Biochemist: What surface does the binder cover on this L-2-amino-thiazoline-4-carboxylic acid hydrolase from Lentisphaerota?

The target sequence: MLRYQENNELHRDFHGTTNTTLNYIAEKYGVDAVREILRRTGREVYKSIREKLARGDASELIEHLNWFFYREGAEFTLTVKHNEIVFEVFECPAIRHLQKLGLEISPHICLQTEEVNHGMCQDTPWRSSVEHLGFGHCRQIFRKES

The starting minibinder: MRRRRRDSALVEEIEEIYRELAMDDGEDDDPYRYLLFFFEYLVEKLTAEELREFLEKLKRQAERRS

Structural biologist: A largely helical face, including the target's F14, T21, Y24, I25 and I37, with charged residues such as K28, R40 and R71 around it. The binder's three helices lie against it. All structures and binding changes here are computational predictions, not observations.

Biochemist: With that design as the baseline, what does D25L/L42E do?

Structural biologist: It is a far poorer predicted binder, with no reliable placement on the target. In the baseline, binder L42 rests against target T21 and I25, while D25 only grazes the target. Burying a carboxylate in place of leucine is the likely problem, though the substitutions aren't separated.

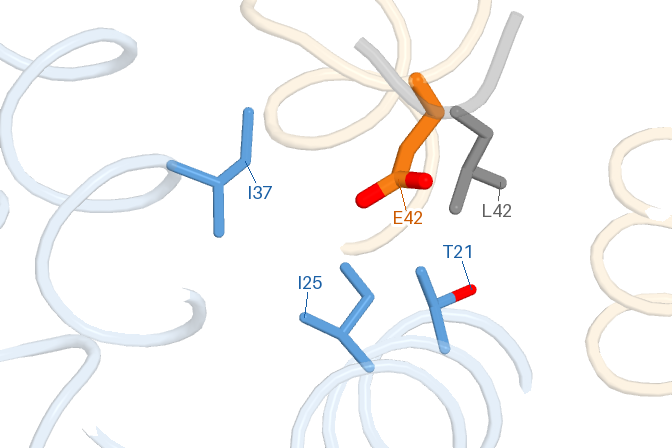
L42E near target T21, I25 and I37, with the variant overlaid on the earlier pose, the old side chain gray, the new orange and target residues blue. Dashes in these pictures mark polar contacts in a single prediction; only those that persist from model to model count as bonds in the text.

Biochemist: And R33N/L42V/E50P?

Structural biologist: That gives a poorer predicted binder. Position 33 loses its hydrogen bond to the backbone of target V45, and the shorter valine no longer reaches target I25. Proline keeps a backbone hydrogen bond to target Y24 but gives up the glutamate's packing against Y24 and Y29. Any of these could contribute.

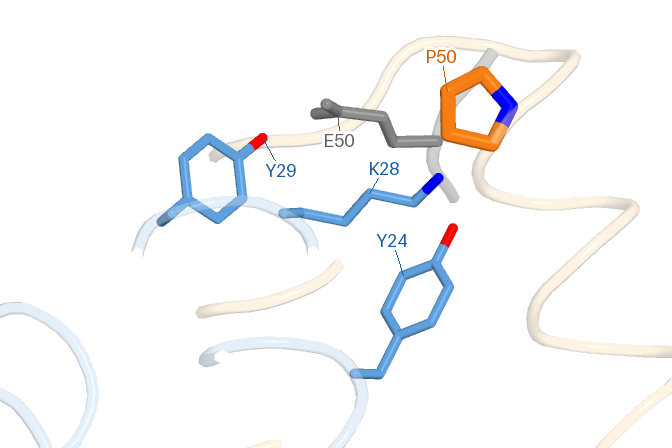
E50P with target Y24, K28 and Y29.

Biochemist: What about Y18F/F38L/Y41A?

Structural biologist: Predicted binding is about the same, so the baseline stays. Without its hydroxyl, residue 18 cannot hydrogen-bond to target T21. Leucine only brushes the patch that binder F38 filled, and alanine keeps target I37 but loses I25. The contacts don't explain why these losses cost so little.

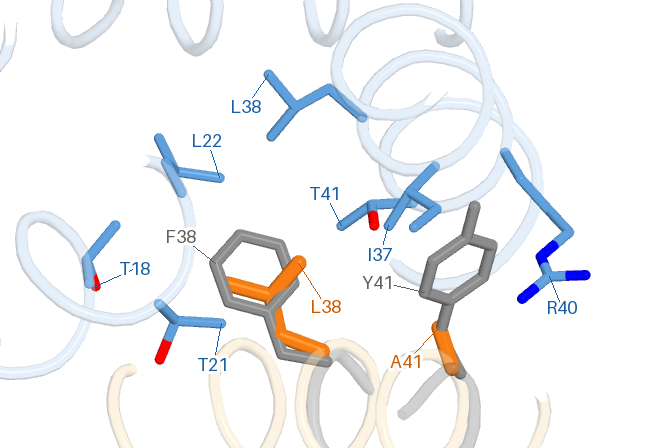
F38L/Y41A among target T18, T21, L22, I37, L38, R40 and T41.

Biochemist: How does D25V/E53V/R65K fare?

Structural biologist: It is a poorer predicted binder. Binder E53 hydrogen-bonds to target Y24 and forms a salt bridge with K28, and valine can do neither. Lysine at 65 loses the arginine's contact with target L101, while position 25 remains marginal. Losing the glutamate's polar partners is a plausible cost.

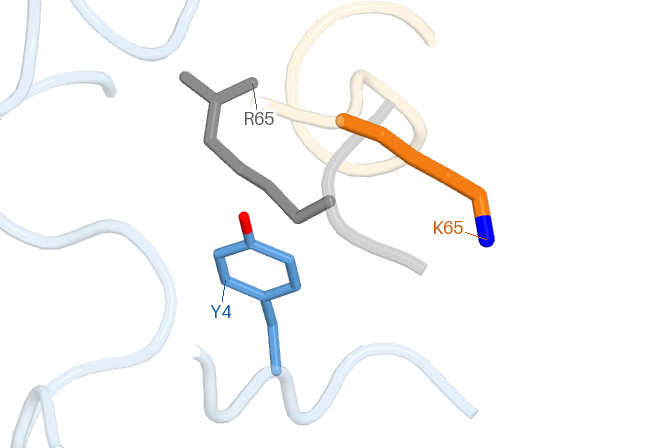
R65K near target Y4, with the old binder overlaid on the new pose.

Biochemist: Suppose we take F38K/L42Y/K45E.

Structural biologist: The result is a far poorer predicted binder. Lysine brings a charge against target L22 and I37, where phenylalanine sat, which is probably costly. Tyrosine at 42 leaves target T21 and I25 for Y29, A33 and I37, and glutamate at 45 has little hold on Y29.

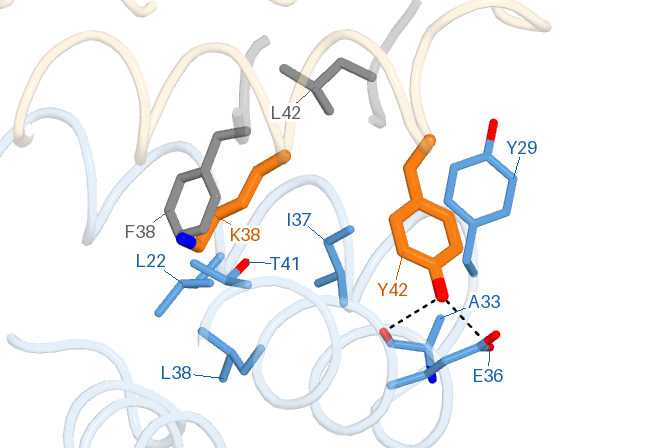
F38K/L42Y among target L22, Y29, A33, E36, I37, L38 and T41.

Biochemist: What happens with E50L/K57F/R65H?

Structural biologist: Again, a poorer predicted binder. Leucine at 50 retains only the backbone hydrogen bond to target Y24, and residue 57 shifts from Y24 to T20. Histidine at 65 gains a hydrogen bond to target D13, but that apparently cannot offset the lost packing around Y24 and Y29.

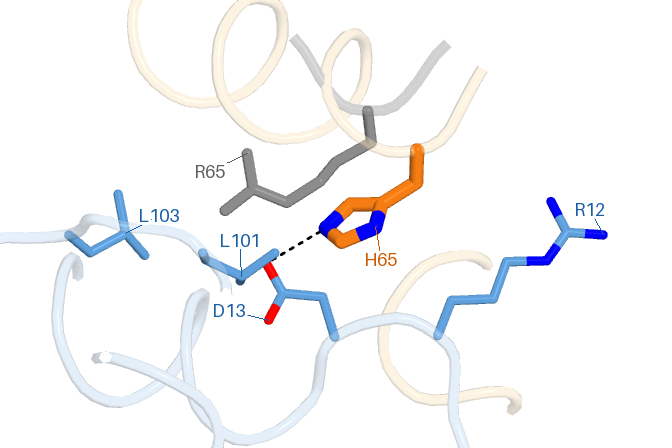
R65H with target R12, D13, L101 and L103.

Biochemist: And P31D/Q61H/R65V?

Structural biologist: This is a better predicted binder and becomes the baseline. Aspartate at 31 stays against target F14 and takes over the salt bridge to R71 from binder D29. Histidine at 61 keeps a hydrogen bond to target D13 and lies against G16, while valine preserves the hydrophobic contact with L101. An acid beside the arginine may help, but the gain belongs to the set.

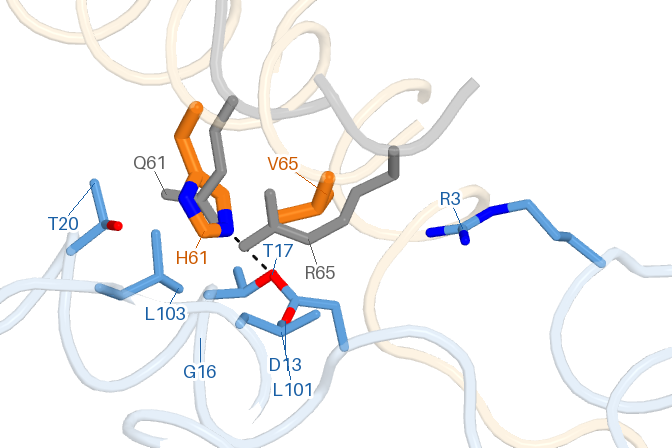
Q61H/R65V near target R3, D13, G16, T17, T20, L101 and L103.

Biochemist: On that baseline, what of E44A/E53D/K57Y?

Structural biologist: It makes a poorer predicted binder. Alanine removes the salt bridge to target R40. Aspartate at 53 keeps the charge but loses target Y24 and K28, suggesting that glutamate's reach matters. Tyrosine at 57 touches target T20 and Y24, seemingly without compensating.

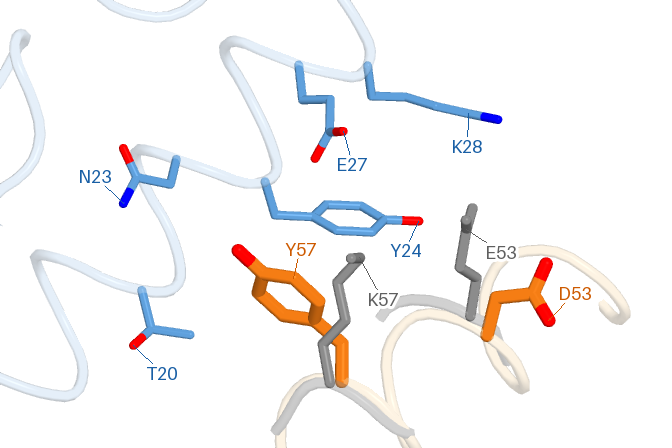
K57Y/E53D beside target T20, N23, Y24, E27 and K28.

Biochemist: How about D24A/D30E/Y41I?

Structural biologist: It is neither a better nor a poorer predicted binder, and isn't kept. Binder D24 had little contact to lose. Glutamate at 30 reaches a hydrogen bond with target Y46, and isoleucine at 41 keeps target I37 while trading I25 for R40. Position 41 again looks tolerant.

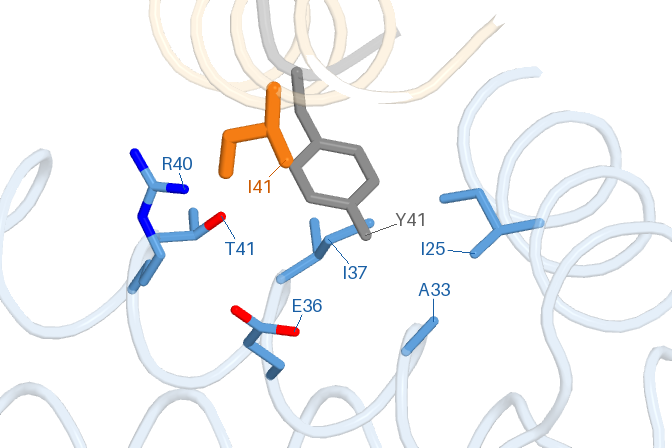
Y41I with target I25, A33, E36, I37, R40 and T41.

Biochemist: What does A22V/F38L give?

Structural biologist: A better predicted binder, and both substitutions carry forward. Valine reaches target F14, where alanine made no lasting contact. Leucine at 38 touches less than phenylalanine did but holds target L22 and I37, while binder L35 and Y41 pick up target T18 and A33. F38L also appeared in a neutral variant, so leucine seems acceptable there, but neither substitution can be credited alone.

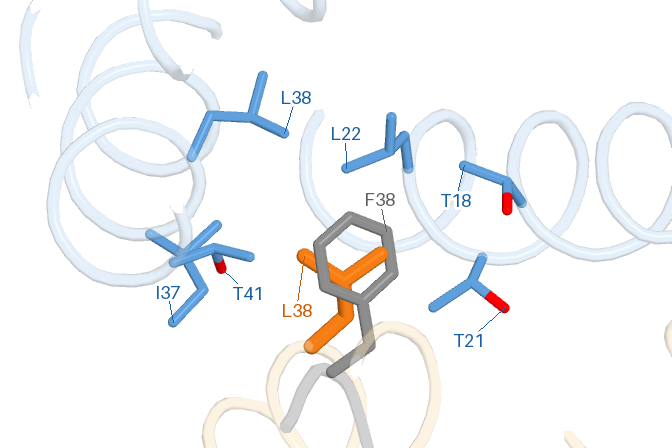
F38L among target T18, T21, L22, I37, L38 and T41.

Biochemist: And E27D/D30I/F37E?

Structural biologist: This too is a better predicted binder, and it takes over as the baseline. Isoleucine at 30 nestles against target V45, Y46 and W67, a hydrophobic patch the aspartate left unused. Glutamate at 37 gives up some of phenylalanine's packing but stays against target T41 and V45 and forms a salt bridge with R40. Both matches plausibly help. Residue 27 stays clear of the target either way.

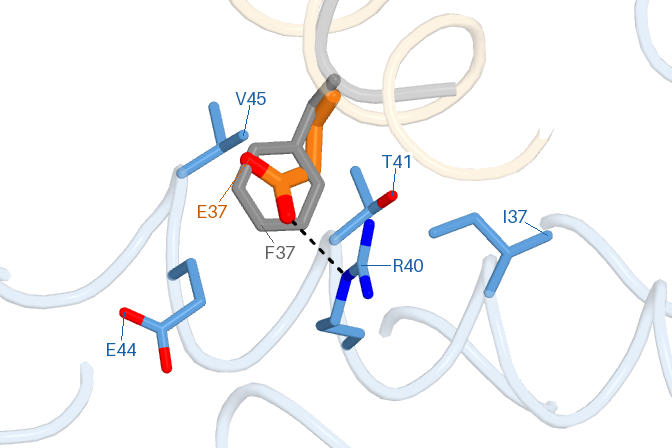
F37E with target I37, R40, T41, E44 and V45.

Biochemist: Where does F54M/H61S/V65F land?

Structural biologist: It is a much poorer predicted binder. Serine loses the histidine's hydrogen bond to target D13 and its packing against G16. Methionine still covers target T21 and Y24, and phenylalanine adds R12 to valine's contacts. Meanwhile, binder residues 20, 21 and 23 lose target L2 or R3, so the bulky ring may disturb that end of the interface.

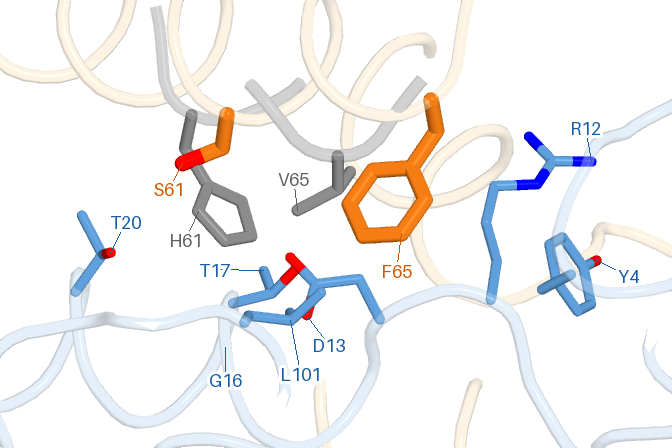
V65F/H61S near target Y4, R12, D13, G16, T17, T20 and L101.

Biochemist: What about S8K/Y41W/K45R?

Structural biologist: Predicted binding hardly moves, and the baseline stands. Position 8 remains off the interface. Tryptophan keeps the tyrosine's contacts and adds target R40, while arginine gains a salt bridge to target E36 but loses a backbone hydrogen bond to Y29. Added contacts need not bring a predicted gain.

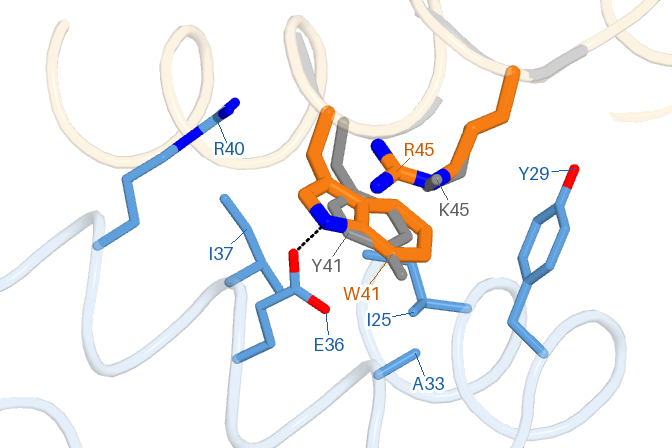
Y41W/K45R beside target I25, Y29, A33, E36, I37 and R40.

Biochemist: And D29E/I30V/S66Q?

Structural biologist: It is about as good a predicted binder as the baseline, which stays. Glutamate at 29 drops the salt bridge to target R12, and residue 66 loses only a glancing contact. Valine lets go of target V45 but holds Y46 and W67, so a slightly smaller hydrophobe appears sufficient.

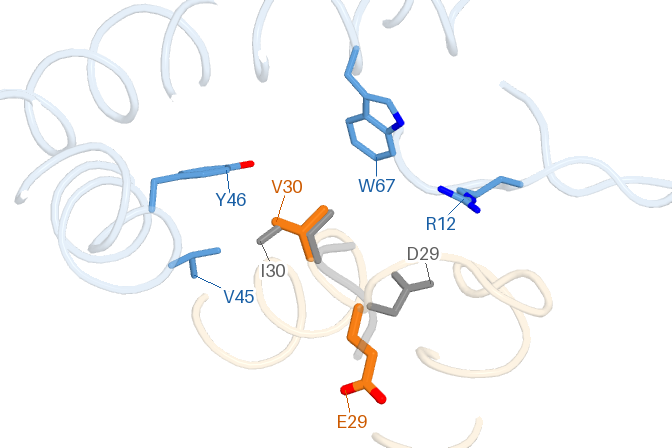
I30V/D29E with target R12, V45, Y46 and W67.

Biochemist: How does M23E/E53L/V65G compare?

Structural biologist: It comes out a poorer predicted binder. Residue 23 keeps its hydrogen bond to target R3, which uses the binder's backbone. Leucine at 53 loses target Y24 and K28, as valine and aspartate did. Glycine has no side chain to rest on target D13 and L101, and neighboring binder R64 loses its hydrogen bonds to the target backbone. Both sites probably contribute.

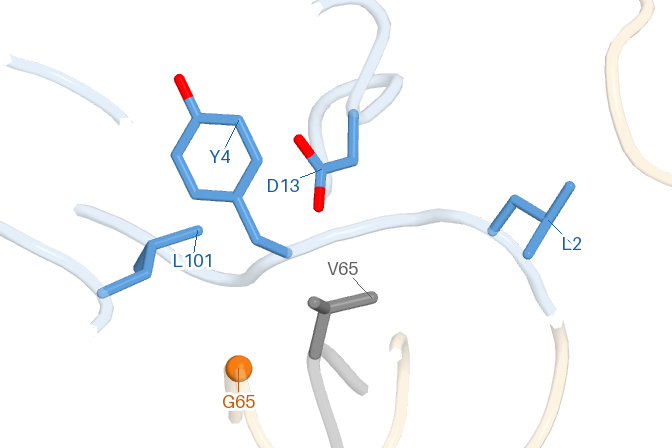
V65G near target L2, Y4, D13 and L101.

Biochemist: And D31E/F54H/K57P?

Structural biologist: That is a far poorer predicted binder. Glutamate at 31 keeps target R71 but loses the salt bridge to R12 that aspartate makes in this baseline, and it approaches the like-charged target E72. Histidine at 54 hydrogen-bonds to target T21 but makes a hydrophobic contact more polar. Proline at 57 loses target Y24 and may distort the third helix. Their shares can't be separated.

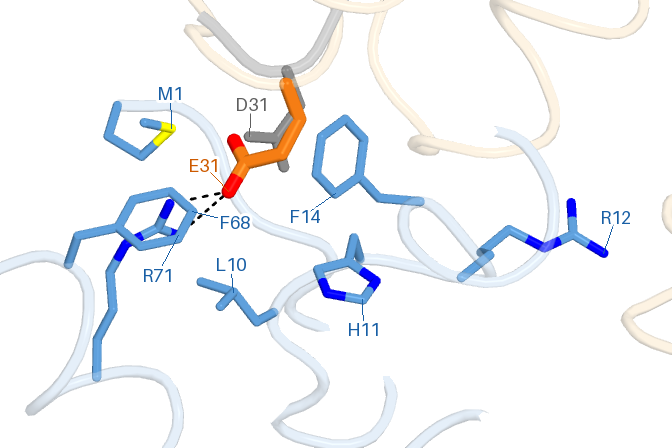
D31E among target M1, L10, H11, R12, F14, F68 and R71.

Biochemist: Which design is best overall?

Structural biologist: The one combining P31D/Q61H/R65V, A22V/F38L and E27D/D30I/F37E. It is a far better predicted binder than the start, with a confidently modelled interface.

Its sequence: MRRRRRDSALVEEIEEIYRELVMDDGDDDIDYRYLLELFEYLVEKLTAEELREFLEKLKRHAERVS

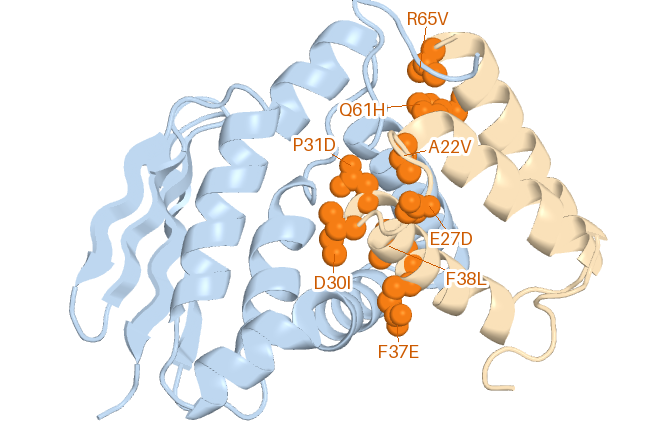
The final complex, with the target pale blue, the binder pale orange and side chains that differ from the start as orange spheres.

Biochemist: So what does this target want from a binder?

Structural biologist: The predictions favor a hydrophobic center, with binder L38, L42 and F54 covering target T21, L22, Y24, I25 and I37. Binder Y34, never varied, lies against target F14 and Y46. Isoleucine or valine at 30 suits the patch at target Y46 and W67, valine fits at 22, and position 41 accepts various sizes.

Around that center, they favor acids of the right length: binder D31 for target R12 and R71, E37 and E44 for R40, and E50 and E53 for Y24 and K28. The third helix does best with K57 against target Y24, H61 at D13 and a compact valine at 65 against L101.

They disfavor charge at binder 38 or 42, replacing E50 or E53, proline at 57, and glycine or a bulky ring at 65. Each preference is an inference, because the substitutions always come in groups.